The site on this target, a cupin domain-containing protein from Streptomyces, places greasy, partly aromatic side chains beside a cluster of arginines. A binder has to cover the nonpolar surface while finding partners for the neighboring positive charges.

Target sequence: MSEQSAGQALKTVLHIEDAQVQEIGPGVVARRFQRTEHARSWLIEFAPGAEWPVVDHHPTEERYFVLDGEVIEGDERHGPGTYVVFAPGSSHRPRTETGARILGVTVRGR

Starting minibinder sequence: NLYAGVDRELFEEILDIAEEAARRSEFRDYYLDLIRRIRRVYERVGFEDVGEPFRAILFASDLLEDALEEALRRRRQ

In the starting design, binder F59 on helix 3 rests among target I24, A30, W42, I44 and W52. Binder D62, E65, D66 and E69 on helix 4 face the arginines, and a binder loop containing E26 and F27 meets the target's C-terminus. All structures and binding outcomes here are computed, reflecting how a prediction model judges the interface, and none is measured.

Round 1 replaces Y with L at position 3 and A with M at position 56, and the predicted association seems to deteriorate sharply. Binder Y3 lies against target Q22 and I24, and binder A56 against target W52 and P53, but the variant cannot be placed reliably. Either the lost ring or crowding by methionine could be responsible.

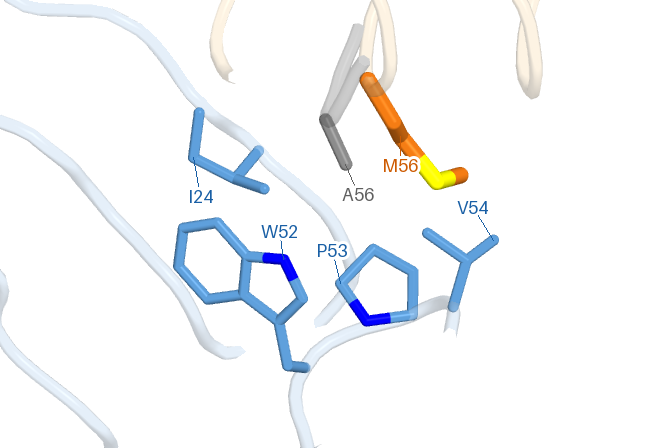
A to M at position 56 near target I24, W52, P53 and V54, with the old side chain gray, the new one orange and target residues blue. Only one of the repeated predictions is pictured each time, with dashes for its possible hydrogen bonds; only those that persist from model to model count as bonds in the text.

For the round 2 variant, A to S at position 60, predicted binding probably improves. This helix 3 residue keeps its backbone hydrogen bond to target R40 and adds a hydrogen bond to target D56. The hydroxyl plausibly supplies a polar partner at little cost in bulk. The variant becomes the current lead.

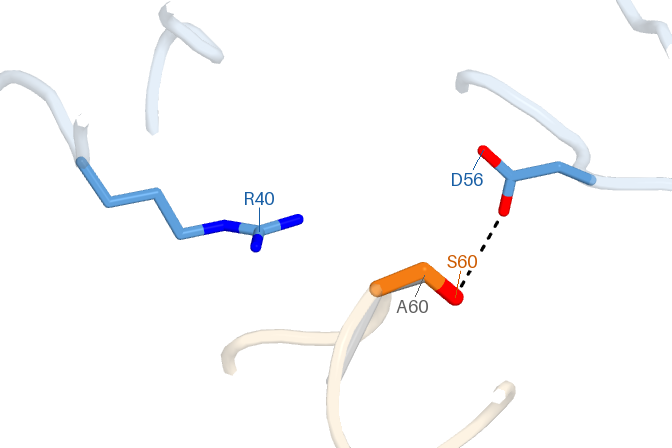
A to S at position 60, with target R40 and D56.

Due to the round 3 replacements, L to Q at position 2, E to D at position 26 and F to K at position 59, the modelled interaction is severely undermined. No dependable binding arrangement emerges. Putting a charge into the nonpolar pocket is the likeliest cause, although the contacts of binder L2 with target Q20 and binder E26 with target R110 are also at stake.

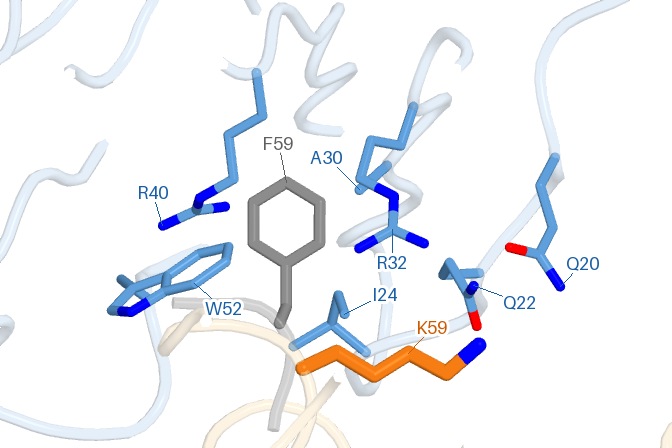
F to K at position 59, overlaid on the earlier design's pose, with target I24, A30, R32, R40 and W52.

Looking at round 4, E to G at position 26 with S to Y at position 61, the computed verdict is strongly unfavorable. Binder G26 retains the backbone pairing with target R110 but loses glutamate's other contacts there. Binder Y61 gains a hydrogen bond to the backbone of target H57 and leans on target H57 and P59. A looser loop or strain from the tyrosine may outweigh these gains.

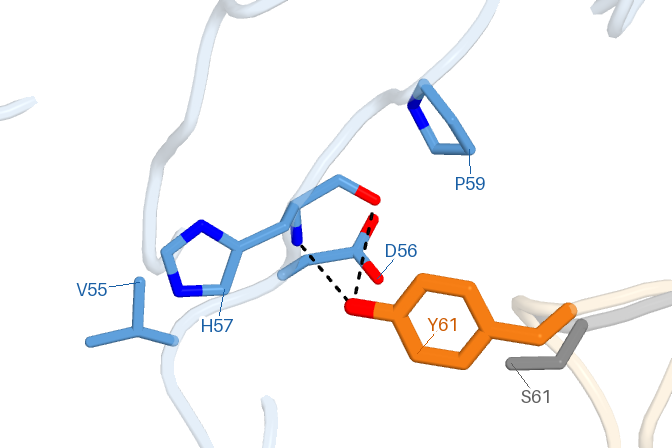
S to Y at position 61, with target V55, D56, H57 and P59.

The round 5 mutant carries L to R at position 2 and D to L at position 66; predicted binding is greatly diminished. Its placement on the target is uncertain. Leucine cannot reproduce the salt bridges from binder D66 to target R35 and R108, and both replacements make the binder less negative, which may suit this arginine-rich site poorly.

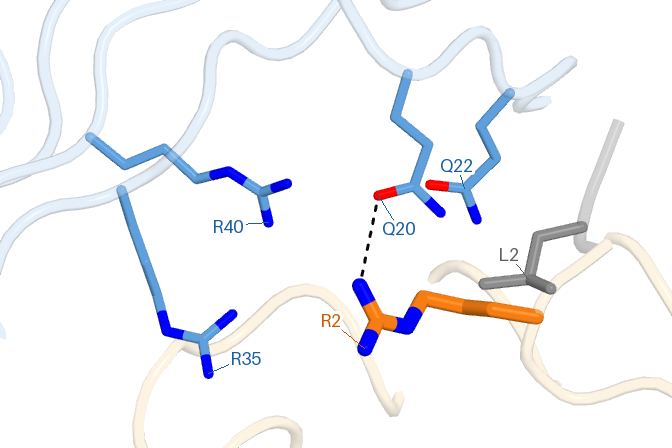
L to R at position 2, with target Q20, Q22, R35 and R40.

With N to K at position 1 and E to W at position 26 in round 6, the modelled association seems to weaken drastically. Binder N1 only grazes target V21 to E23, whereas binder E26 hydrogen bonds to target R110. The bulky tryptophan is therefore the stronger suspect, though no credible complex is available to confirm this.

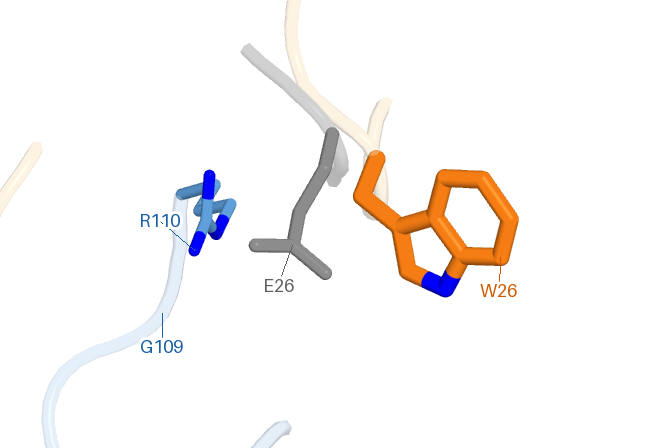
E to W at position 26, with target G109 and R110.

For the round 7 variant, D to G at position 62 and E to D at position 69, computed binding probably deteriorates a great deal. Glycine forfeits the salt bridges from binder D62 to target R35, R40 and R108. The shorter binder D69 still reaches target R35 but no longer R32. A new bridge from binder E65 to target R40 apparently cannot compensate.

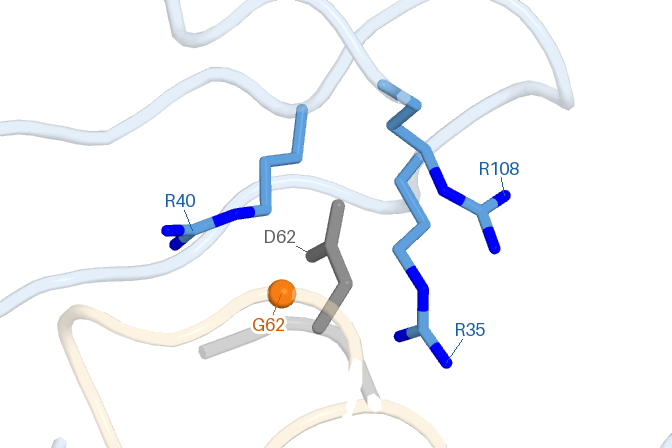
D to G at position 62, with target R35, R40 and R108.

Due to S to D at position 25 in round 8, the predicted interaction is undermined. The serine brushes target R110, while the aspartate makes no lasting contact, and neighboring binder E26 loses its backbone pairing with that arginine. The replacement may reshape the loop, so an acid near an arginine is not automatically useful. The round 2 design remains the current lead.

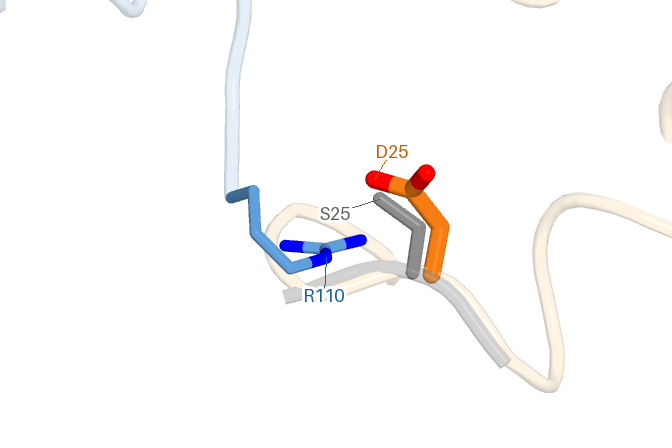
S to D at position 25, with target R110.

Looking at round 9, E to K at position 52 with P to F at position 53, the computed verdict is favorable. Binder K52 gives up glutamate's contacts with target G25 and P26 and only skims target P53. Binder F53 meets target V54, as the proline does, and binder F59 extends to target R32. A larger nonpolar surface or a more relaxed helix 3 might help, but this round cannot separate the replacements. Both enter the current lead.

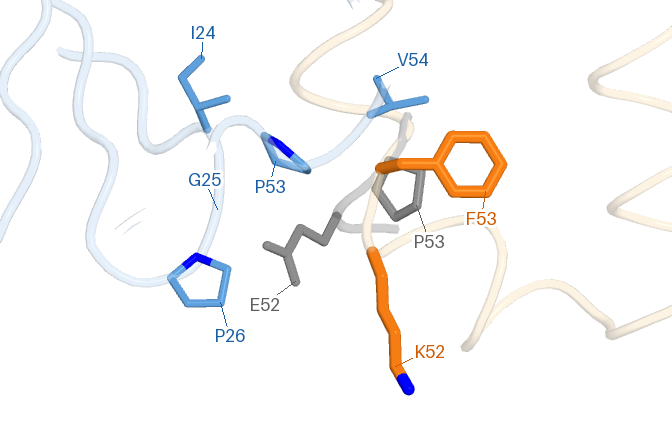
E to K at position 52 and P to F at position 53, with target I24, G25, P26, P53 and V54.

The round 10 mutant combines V to A at position 45, G to Y at position 51 and R to P at position 55; predicted binding is roughly preserved. Binder positions 45 and 51 stay off the interface. Binder P55 exchanges arginine's salt bridge and hydrogen bond with target E23 for a backbone hydrogen bond to target Q22, while still touching target I24. The trade may be about even, and the current lead is unchanged.

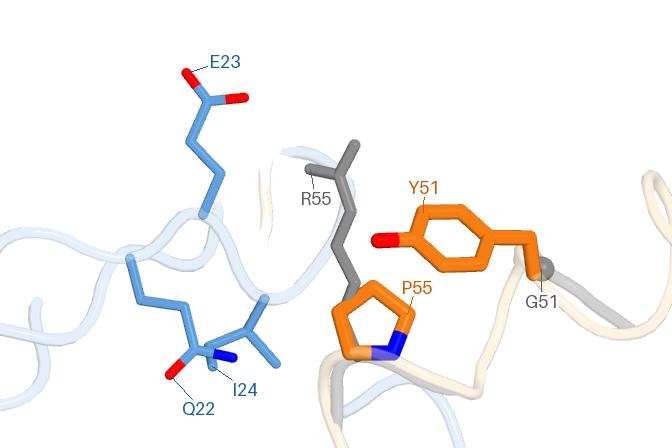
R to P at position 55 and G to Y at position 51, with target Q22, E23 and I24.

With F to W at position 59 in round 11, the predicted association seems to deteriorate markedly. Tryptophan touches the same pocket residues as phenylalanine, but the backbone hydrogen bond to target R40 disappears. The larger ring probably fits less well and displaces the binder's main chain.

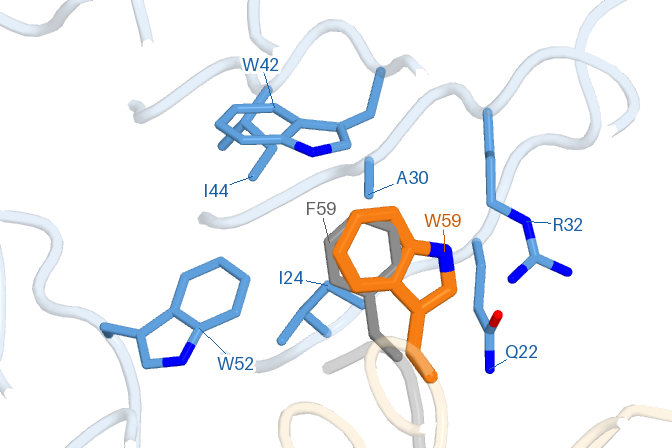
F to W at position 59, with target I24, A30, R32, W42, I44 and W52.

For the round 12 variant, L to M at position 2, V to A at position 45 and R to P at position 55, modelled binding probably improves. Binder P55 again bonds to target Q22, and binder E65 settles against target R35. Neither binder M2 nor A45 holds a target contact, so the contacts do not explain the advantage over round 10. All three replacements join the current lead.

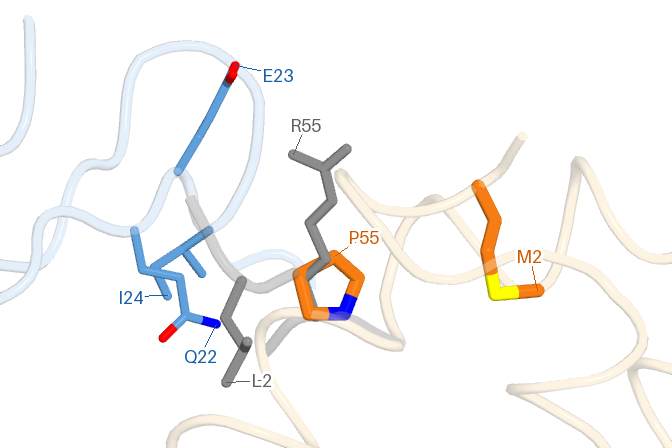
R to P at position 55 and L to M at position 2, with target Q22, E23 and I24.

Due to G to V at position 5 in round 13, the computed interaction is reinforced. Neither residue engages the target, but binder N1 gains a hydrogen bond to the backbone of target V21, and binder Y3 now lies against target Q20 and R32. Valine may stiffen the N-terminal loop in a useful shape. This variant becomes the current lead.

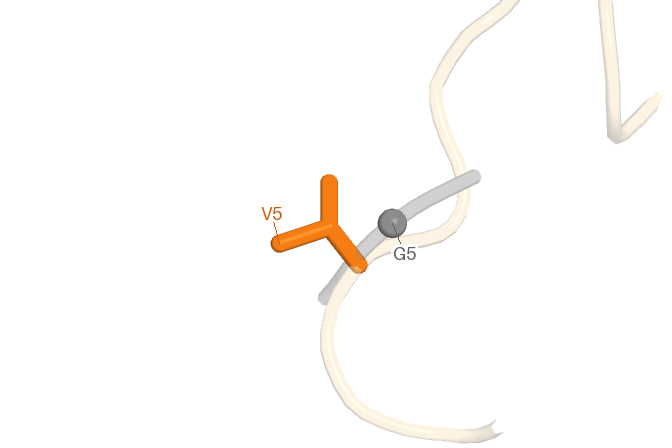
G to V at position 5, with no target residue close enough to draw.

Looking at round 14, E to R at position 26, A to R at position 56 and F to M at position 59, the predicted verdict is heavily unfavorable. The binder finds no convincing position. Arginines now occupy the spots beside target R110 and W52, and the pocket loses its aromatic occupant. Repulsion, crowding and poorer filling could each contribute.

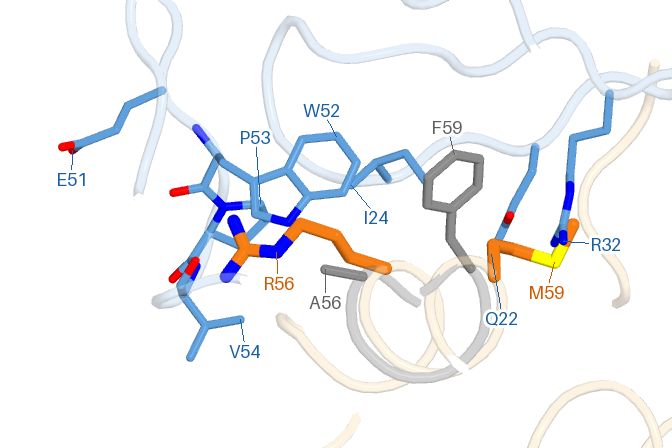
F to M at position 59 and A to R at position 56, overlaid on the earlier design's pose, with target I24, R32, W52, P53 and V54.

The round 15 mutant has K to L at position 52; predicted binding is diminished. Both side chains only skim target P53, so direct contacts offer little explanation. This peripheral position may simply suit a polar residue, and the current lead keeps its lysine.

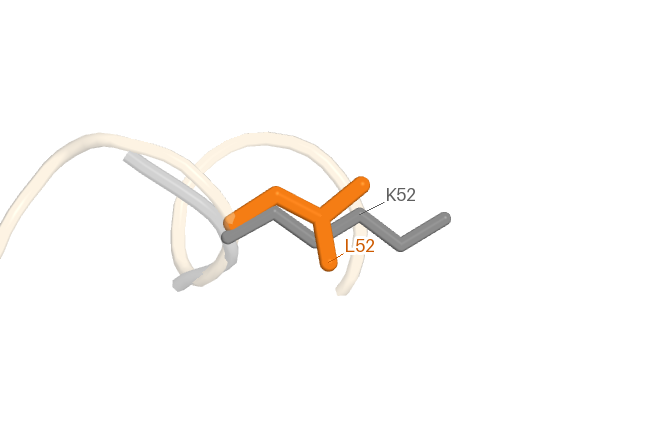
K to L at position 52, with no target residue close enough to draw.

With G to Y at position 51 in round 16, the modelled association seems to hold. Neither residue makes a persistent target contact, so the ring presumably has nothing to engage. The replacement is not carried forward.

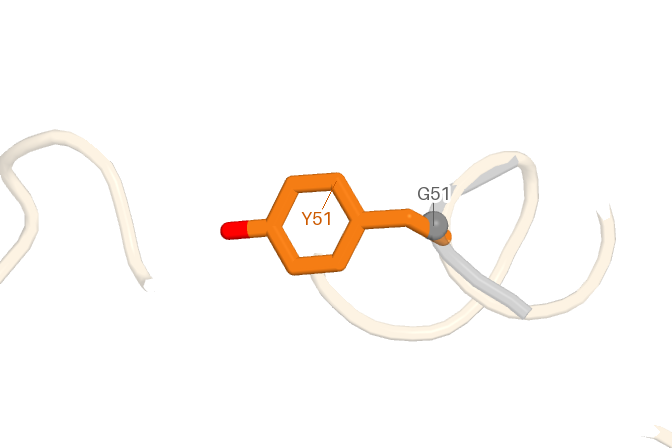
G to Y at position 51, with no target residue close enough to draw.

For the round 17 variant, F to P at position 53, predicted binding probably deteriorates substantially. The restored proline still touches target V54, but the backbone hydrogen bonds from binder F59 to target R32 and from binder S60 to target R40 are lost. Phenylalanine thus appears to help seat helix 3, suggesting that it contributes to the round 9 gain.

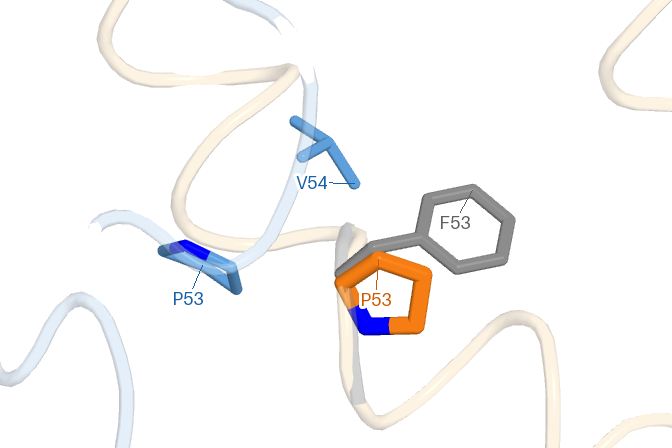
F to P at position 53, with target P53 and V54.

Due to the round 18 replacements, F to I at position 27, A to T at position 56 and F to D at position 59, the computed interaction is badly undermined. No trustworthy complex forms. Burying aspartate in the pocket is probably costly, but binder F27, which covers target P59, T60 and G109, also loses its ring, and threonine may crowd target W52.

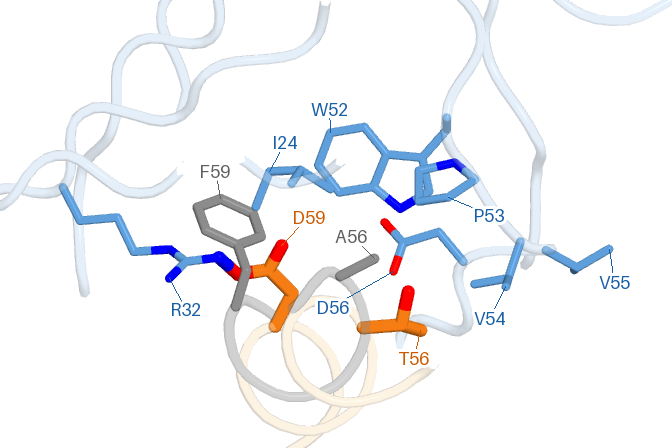
F to D at position 59 and A to T at position 56, with target I24, R32, W52, P53 and V54.

The best design overall is the round 13 variant, which carries M2, V5, A45, K52, F53, P55 and S60. It is predicted to bind far better than the start, with a confidently modelled interface.

Final sequence: NMYAVVDRELFEEILDIAEEAARRSEFRDYYLDLIRRIRRVYERAGFEDVGKFFPAILFSSDLLEDALEEALRRRRQ

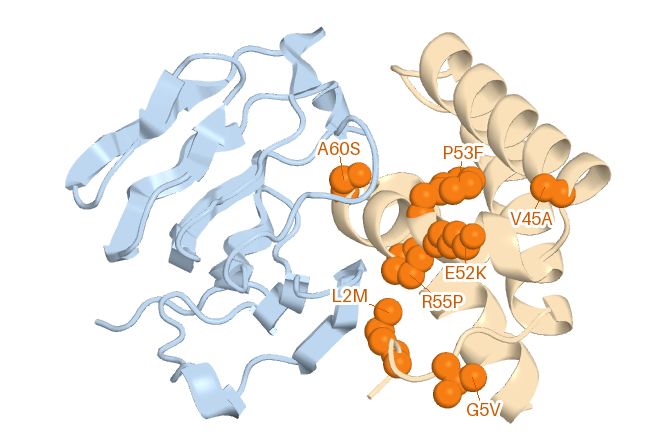
The final complex, with the target pale blue, the binder pale orange and side chains that differ from the start as orange spheres.

The predictions favor phenylalanine at binder position 59, filling the pocket around target I24, W42, I44 and W52, where even tryptophan fares poorly. Nearby, they favor phenylalanine over proline at binder position 53, lysine over leucine at 52, and a small hydroxyl at 60 for target D56. Valine at binder position 5 appears to help indirectly, by positioning the N-terminal loop.

Other preferences rest on combined replacements and are less certain. These are binder D62, E65, D66 and E69 against the target arginines, E26 beside target R110, a small residue at binder position 56, and rings at binder positions 3 and 27. The predictions argue against putting charge or extra bulk in the pocket, stripping acids from helix 4, and placing aspartate at binder position 25.